# Editing a minibinder against a DUF4387 protein

Our target is a bacterial DUF4387 domain-containing protein: MKKLYQIAKLIRSKNAGPFTITLDVIFPDAESYKAVLATGALDKEAIAQLYGIQKDKMQRYELPLANAVKFSYPRAVPSGDFLDDDLYGCQQHAPLVMLNIPL

Our starting design is a 78-residue helical minibinder: SPSEDEAEIIIILTILIKMALAGNNDEEIIKKKLDRIKELAPRLEKLSDAIKKLLTKLALESTSFRVSEFYSELINNQ

Predicted structure:
Amino acid sequence: MKKLYQIAKLIRSKNAGPFTITLDVIFPDAESYKAVLATGALDKEAIAQLYGIQKDKMQRYELPLANAVKFSYPRAVPSGDFLDDDLYGCQQHAPLVMLNIPL
Amino acid sequence: SPSEDEAEIIIILTILIKMALAGNNDEEIIKKKLDRIKELAPRLEKLSDAIKKLLTKLALESTSFRVSEFYSELINNQ
């Protein structure tokens, strides 16, 4: 069993305006991309569960020509709010880093 | 002509990529430009490698859900 960070080329997050986060998982090649996606570990339901979000509020987009998958979900704390501890949304990918991939 | 349609698509994608890199997420402008590509793309026999590369860069750089849905419609729904 491997951790996602051991396989992925890049795991990142960004703000999409003040209320939404995007996550990107980019693989080094098509083989690793296809292998990881085939496990179901990056399915919309799995990632929604990892983030504690209803699956209908999580969007998943496959970018096969980039060997990547993108997720989009609502921020719990809007960017710039008093309780916000990640203004630029650049730390929101942390739960993905140590995700177990059954390979 | 198909060659003019392809050139217009490349220009539009280049503009959208520049917008994404600059953090410009004006959804009304994005929608209008994507709608123009949707109008032109069916006139092409197939999407060129150049268009596919630009679409991929746009989809990676953009945080717009419209862009992500557009990529899926054009690439994944073949």
């Amino acid at each position: 069993m491997k951790k996602l960070y051991q396989i992925a080329k890049l795991i990142r997050s960004k703000n999409a305006g003040p209320f939404t986060i995007t996550l990107d998982v980019i693989f080094p090649d098509a083989e690793s991309y296809k292998a990881v996606l085939a496990t179901g570990a990056l399915d919309k339901e799995a990632i929604a569960q990892l983030y504690g979000i209803q699956k209908d509020k999580m969007q998943r987009y496959e970018l096969p020509l980039a060997n990547a998958v993108k997720f989009s979900y609502p921020r719990a704390v809007p960017s710039g709010d008093f309780l916000d501890d990640d203004l630029y949304g650049c730390q929101q990918h942390a739960p993905l880093v140590m995700l177990n991939i059954p390979l | 002509s198909p060659s003019e349609d392809e050139a217009e698509i490349i220009i539009i994608l280049t503009i959208l990529i520049k917008m994404a890199l600059a953090g410009n997420n004006d959804e009304e402008i994005i929608k209008k430009k994507l709608d123009r590509i949707k109008e032109l793309a069916p006139r092409l026999e197939k999407l060129s490698d150049a268009i596919k590369k630009l679409l991929t860069k746009l989809a990676l750089e953009s945080t717009s859900f419209r862009v992500s849905e557009f990529y899926s419609e054009l690439i994944n729904n073949q």

Let's begin with the site. The target's strands supply Arg12, Lys14, Ile26, Tyr61, Leu63, Lys70 and Ser72, and a helix adds Pro64, Leu65 and Ala66. The binder meets them with helices 3 and 4 and the loop between.

All structures and binding changes here are computed, and none has been checked by experiment. Each step edits the parent, meaning the best binder so far, and is compared with it.

## Step 1: p.Ser3Glu

We start in helix 1, where Ser3 has no steady contact with the target. The edit leaves predicted binding about the same, so the parent stays. Glutamate finds no partner either, which probably explains the indifference.

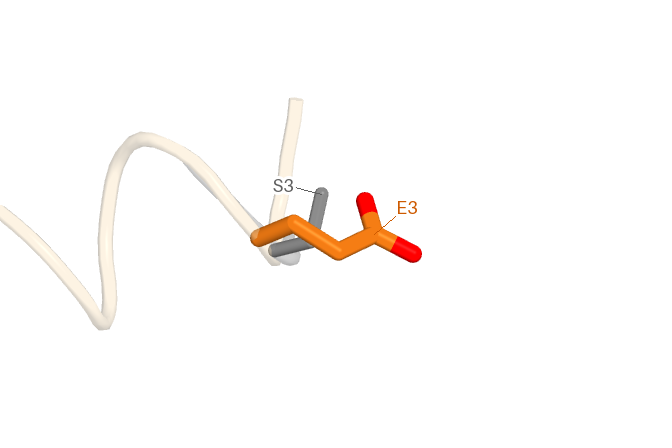
The p.Ser3Glu edit, old side chain gray and new orange, with no target residue (blue in close-ups) near enough to draw. Here and below, any dashes link polar atoms that lie close in one sampled model; a bond that most other predictions lack is treated as absent in the text.

## Step 2: p.Ser68Thr

Ser68, in helix 4, rests against the target's Tyr61. Threonine is predicted to impair binding severely. The binder can no longer be placed reliably, so we can only guess that the added methyl group lacks room.

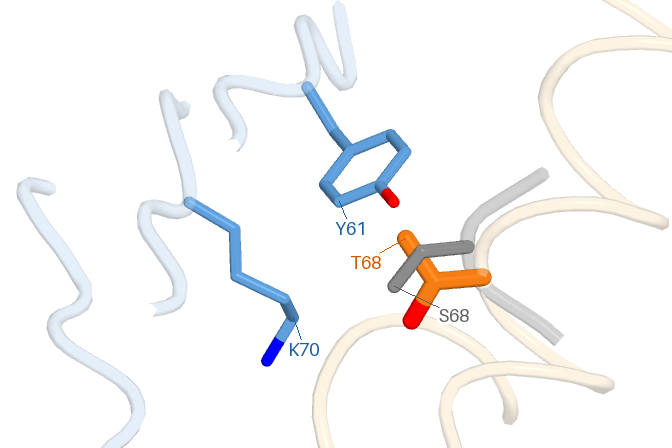
The p.Ser68Thr edit beside target Tyr61 and Lys70.

## Step 3: p.Leu60Val and p.Ile75Gly

Leu60, in helix 3, touches target Ile26 and Ala66, while its backbone hydrogen-bonds to Arg12. Ile75, in helix 4, covers target Leu65. This pair underperforms badly in silico and yields no trustworthy pose. Both edits remove nonpolar surface, a plausible cause, but we cannot separate their effects.

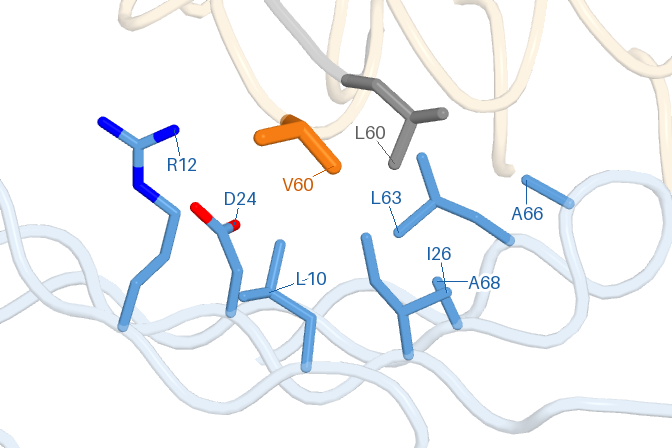
The p.Leu60Val edit with target residues including Arg12, Ile26 and Ala66.

## Step 4: p.Ser62Tyr and p.Phe65Leu

Ser62, in the loop, makes a backbone hydrogen bond to target Lys70, and Phe65, in helix 4, grazes target Tyr61. The combination is computed to be strongly unfavorable, and its binding geometry is uncertain. Tyrosine may crowd the loop, though either edit could be responsible.

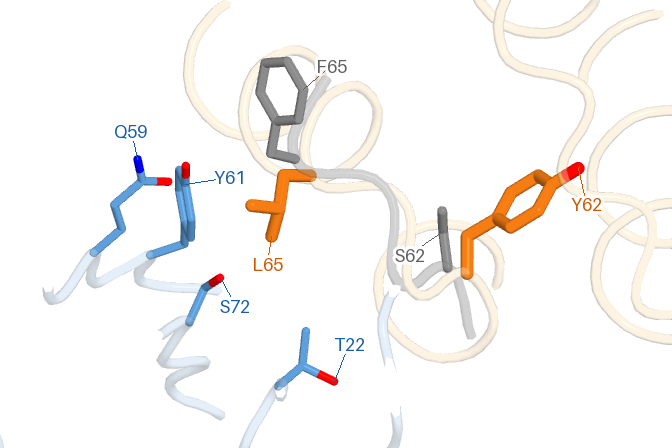
The p.Ser62Tyr and p.Phe65Leu edits with target Thr22, Gln59, Tyr61 and Ser72.

## Step 5: p.Ala59Ser and p.Glu69Asp

Ala59, in helix 3, sits against target Leu63, and Glu69, in helix 4, against target Tyr61. Together the edits are predicted to impair binding. Ser59 keeps its contact, Asp69 hardly reaches the tyrosine, and binder Phe65 now meets target Ser72. The cost may come from a hydroxyl beside leucine, the shorter acid, or both.

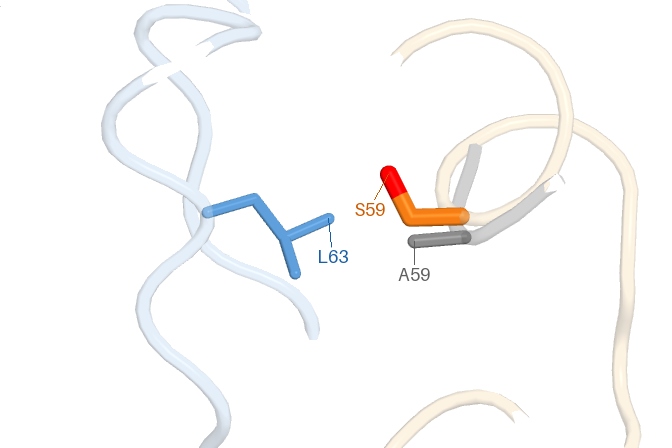
The p.Ala59Ser edit next to target Leu63.

## Step 6: p.Lys52Leu

Lys52, in helix 3, leans on target Leu65. The computed effect is roughly neutral, and we keep the parent. Leucine only brushes Leu65, suggesting that this contact contributes little.

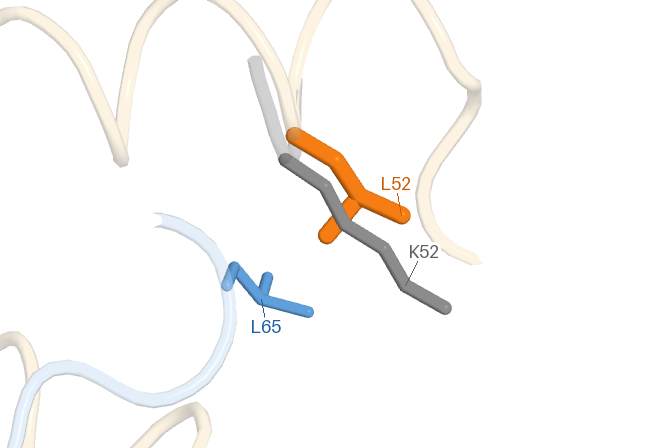
The p.Lys52Leu edit next to target Leu65.

## Step 7: p.Leu60Met

We return to Leu60, on target Ile26 and Ala66. Methionine underperforms in silico, although it keeps leucine's contacts and adds target Ala68. The contacts don't explain this; perhaps the more flexible chain costs more to hold still.

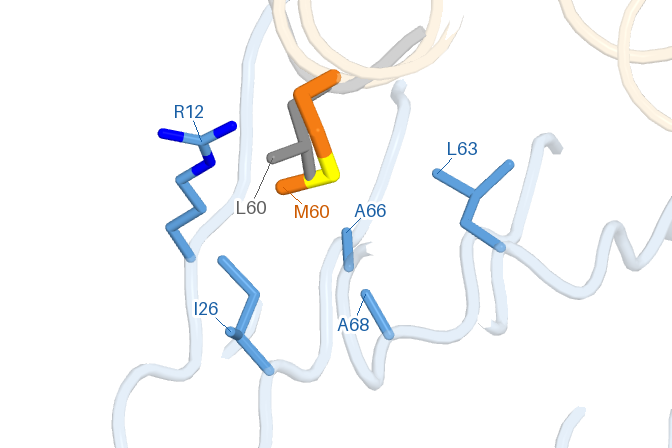
The p.Leu60Met edit among target Arg12, Ile26, Leu63, Ala66 and Ala68.

## Step 8: p.Phe65Asp

Now consider Phe65, whose ring just skims target Tyr61. Aspartate is predicted to improve binding greatly, and this variant becomes the parent. Asp65 nestles against Tyr61 and hydrogen-bonds to both it and target Ser72. Their hydroxyls likely favor a carboxylate, which accepts hydrogen bonds far better than a phenyl ring.

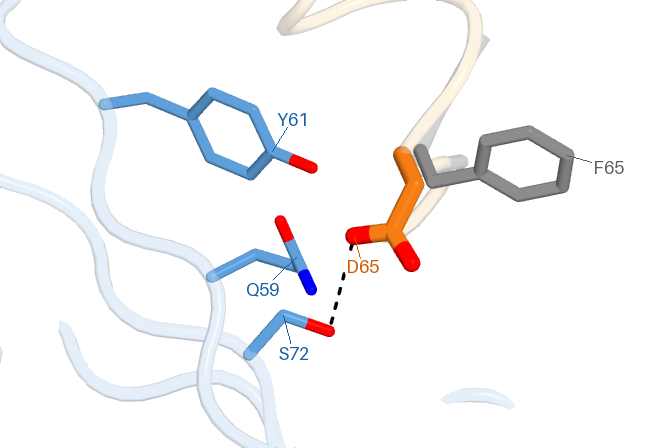
The p.Phe65Asp edit with target Gln59, Tyr61 and Ser72.

## Step 9: p.Ile11Glu and p.Glu28Lys

Neither Ile11, in helix 1, nor Glu28, in helix 2, steadily touches the target. The pair outperforms the parent in silico, and both edits are carried forward. The new residues also stay off the interface, so contacts offer no explanation. An effect on the binder's own fold is possible, from either edit or both.

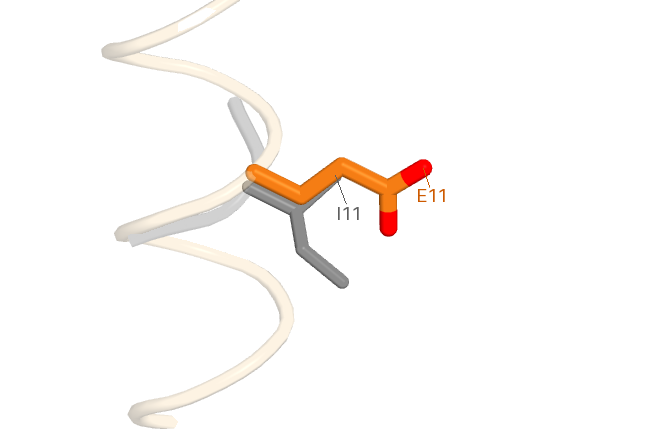
The p.Ile11Glu edit, with no target residue close enough to show.

## Step 10: p.Leu60Glu

What about an acid in place of Leu60, against target Ile26 and Ala66? It is computed to be highly unfavorable. Glu60 retains Ala66 and the backbone bond to target Arg12 but loses Ile26, and binder Lys52 leaves target Leu65. This nonpolar patch probably cannot repay the cost of stripping water from a charge.

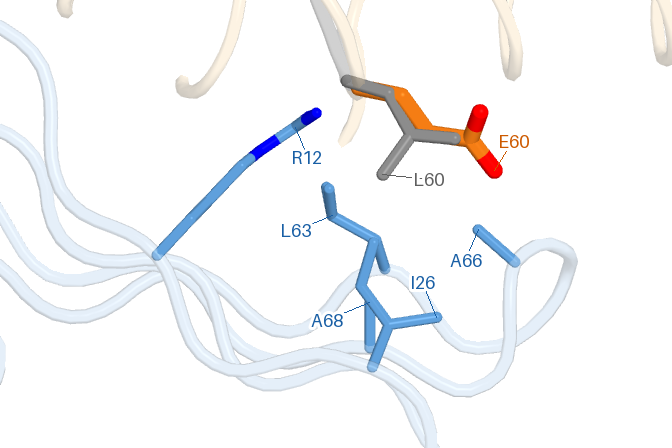
The p.Leu60Glu edit among target Arg12, Ile26, Leu63, Ala66 and Ala68.

## Step 11: p.Ile75Arg

Ile75 makes a hydrophobic contact with target Leu65. Arginine underperforms by a wide margin in silico. It lies on target Pro64 instead, while binder Tyr71 loses Pro64 and its hydrogen bond to the Leu65 backbone. Binder Lys52 also loses Leu65, though Leu60 gains contacts with target Leu63 and Lys70. A long, charged chain seems to unsettle the fit around the target's helix.

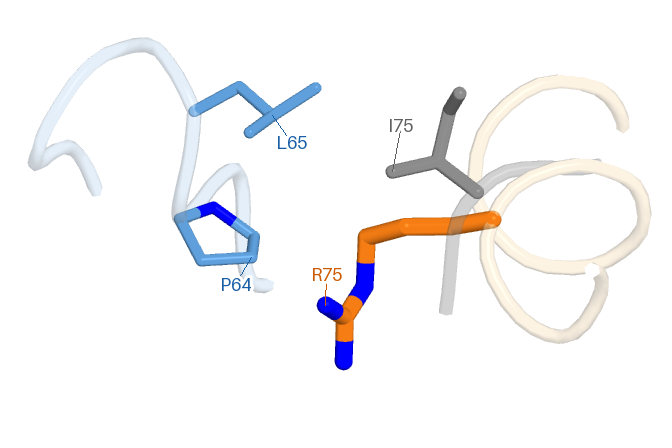
The p.Ile75Arg edit beside target Pro64 and Leu65.

## Step 12: p.Ala59Glu and p.Leu60Val

In this parent, Ala59 touches target Leu63 and makes a backbone hydrogen bond to Lys70, while Leu60 covers target Ile26 and Ala66. Editing both is predicted to impair binding sharply, and no dependable pose emerges. Valine also featured in step 3, which makes it a suspect, but it is never tested alone, and glutamate may fit poorly against Leu63.

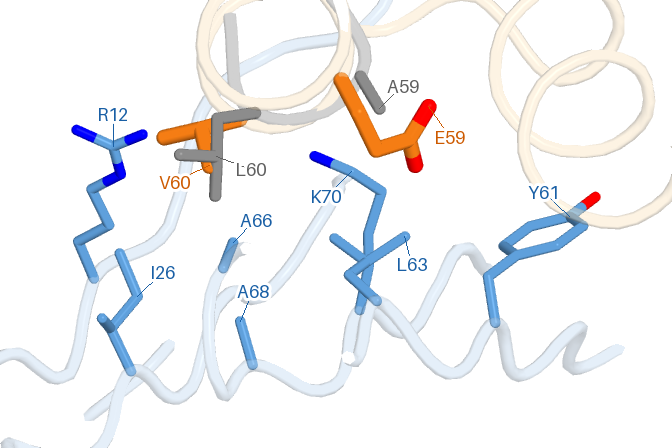
The p.Ala59Glu and p.Leu60Val edits with target residues including Ile26, Leu63, Ala66 and Lys70.

## Step 13: p.Ser68Asp

Back to Ser68, against target Tyr61. Aspartate is computed to be unfavorable. It keeps Tyr61 and forms a salt bridge with target Lys70, but binder Glu61 loses its bridge to target Lys14. Taken with threonine, this suggests that the position has little room for anything larger than serine.

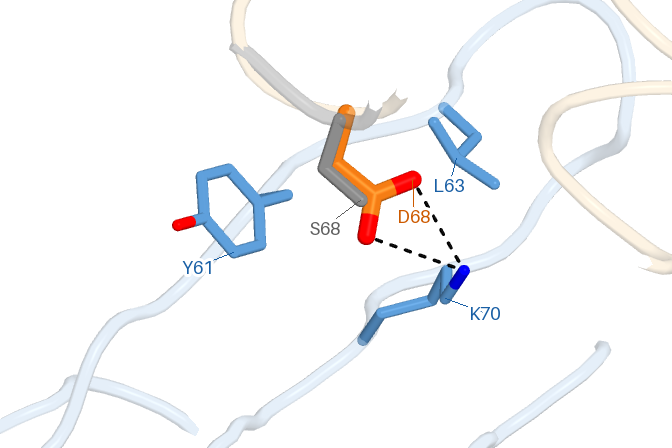
The p.Ser68Asp edit with target Tyr61, Leu63 and Lys70.

## Step 14: p.Asn76Gln

Asn76, in helix 4, hydrogen-bonds to the backbone of target Glu62 and touches Pro64. In silico, glutamine underperforms. It scarcely meets either partner, and binder Lys52 and Tyr71 lose their packing against target Leu65 and Pro64, respectively. The extra methylene probably puts the amide out of register.

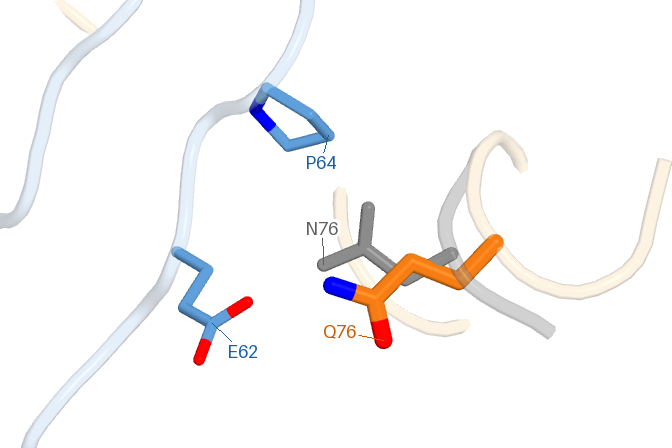
The p.Asn76Gln edit beside target Glu62 and Pro64.

## Step 15: p.Glu69Ile

Glu69 lies along target Tyr61. With isoleucine, predicted binding is essentially unchanged, and the parent stands. The contact survives, so packing may matter more than charge here.

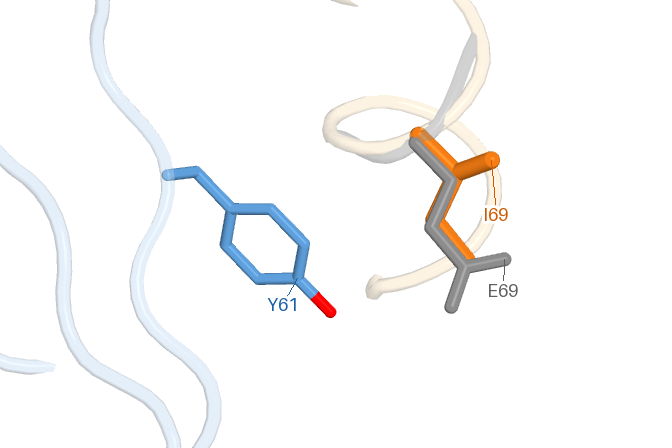
The p.Glu69Ile edit next to target Tyr61.

## Step 16: p.Asp65Tyr

Asp65 hydrogen-bonds to target Tyr61 and Ser72. Replacing it with tyrosine is predicted to impair binding. Both bonds vanish, leaving a glancing contact with Tyr61. Tyrosine has a hydroxyl, but its ring presumably holds it in an unsuitable place.

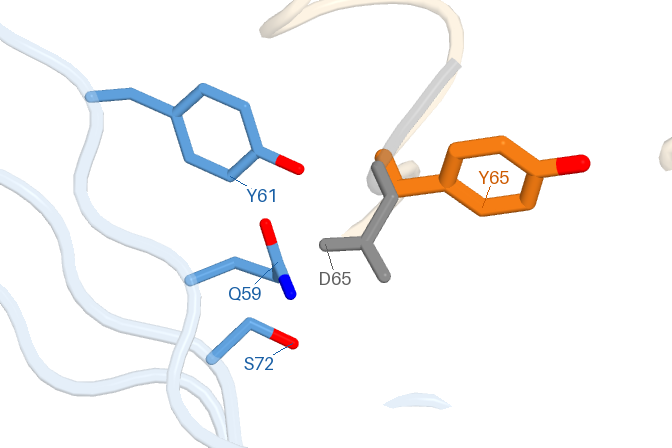
The p.Asp65Tyr edit with target Gln59, Tyr61 and Ser72.

## Step 17: p.Phe70Leu

The binder's Phe70 sits in helix 4 without a lasting target contact. Leucine is computed to be favorable, giving us a new parent. It has no steady contact either, so the interface doesn't explain the gain. It might help helix 4 settle within the binder.

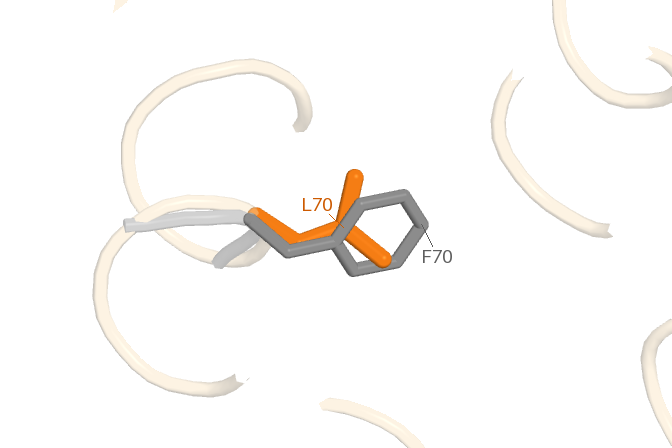
The p.Phe70Leu edit, with no target residue within drawing range.

## Step 18: p.Asp65Phe

Here we exchange Asp65, partner of target Tyr61 and Ser72, for the starting phenylalanine. The variant underperforms its parent in silico. The ring makes only faint contact with Tyr61 and neither hydrogen bond, supporting our reading that those bonds give aspartate its advantage.

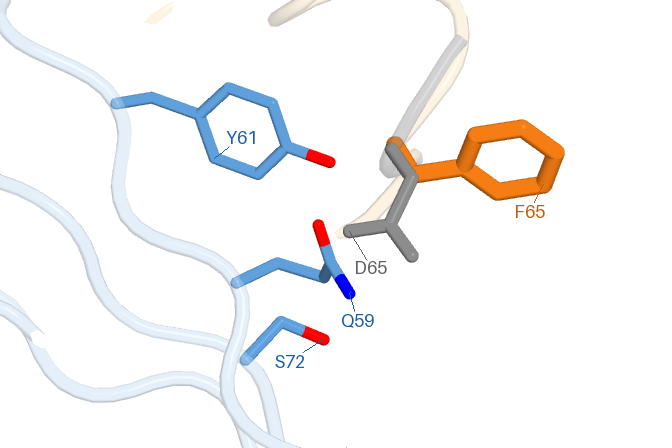
The p.Asp65Phe edit with target Gln59, Tyr61 and Ser72.

## What this target wants

The best design overall comes from step 17: SPSEDEAEIIEILTILIKMALAGNNDEKIIKKKLDRIKELAPRLEKLSDAIKKLLTKLALESTSDRVSELYSELINNQ

It carries p.Ile11Glu, p.Glu28Lys, p.Phe65Asp and p.Phe70Leu. It far outperforms the start in silico, and its interface is modelled with confidence.

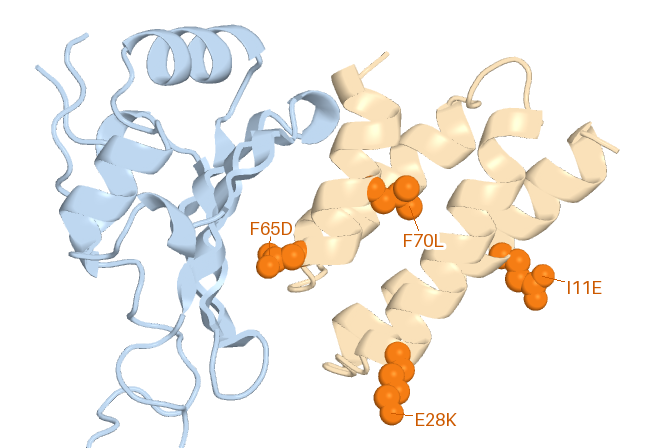
The whole final complex, target pale blue and binder pale orange, with side chains that differ from the start as orange spheres.

So what do the predictions favor? First, nonpolar packing: binder Thr56, Ala59, Leu60, Tyr71 and Ile75 cover target Ile26 and the stretch from Leu63 to Ala66. Among the residues tried, leucine is preferred at 60 and isoleucine at 75.

Second, they favor precisely placed polar groups. The backbone of binder residues 59 to 62 bonds to target Arg12, Lys14 and Lys70, with binder Glu61 adding a salt bridge and Thr63 packing alongside. Position 65 does best with aspartate facing the target's hydroxyls, 68 with a small serine, and 76 with asparagine's short amide. Binder positions 52 and 69 appear more tolerant. Away from the interface, the predictions favor Leu70 and the Glu11 and Lys28 pair.

For predicted binding, avoid an acid or methionine at 60, arginine at 75, aromatic rings at 65, and larger side chains at 68 or 76, even when the model shows a new contact.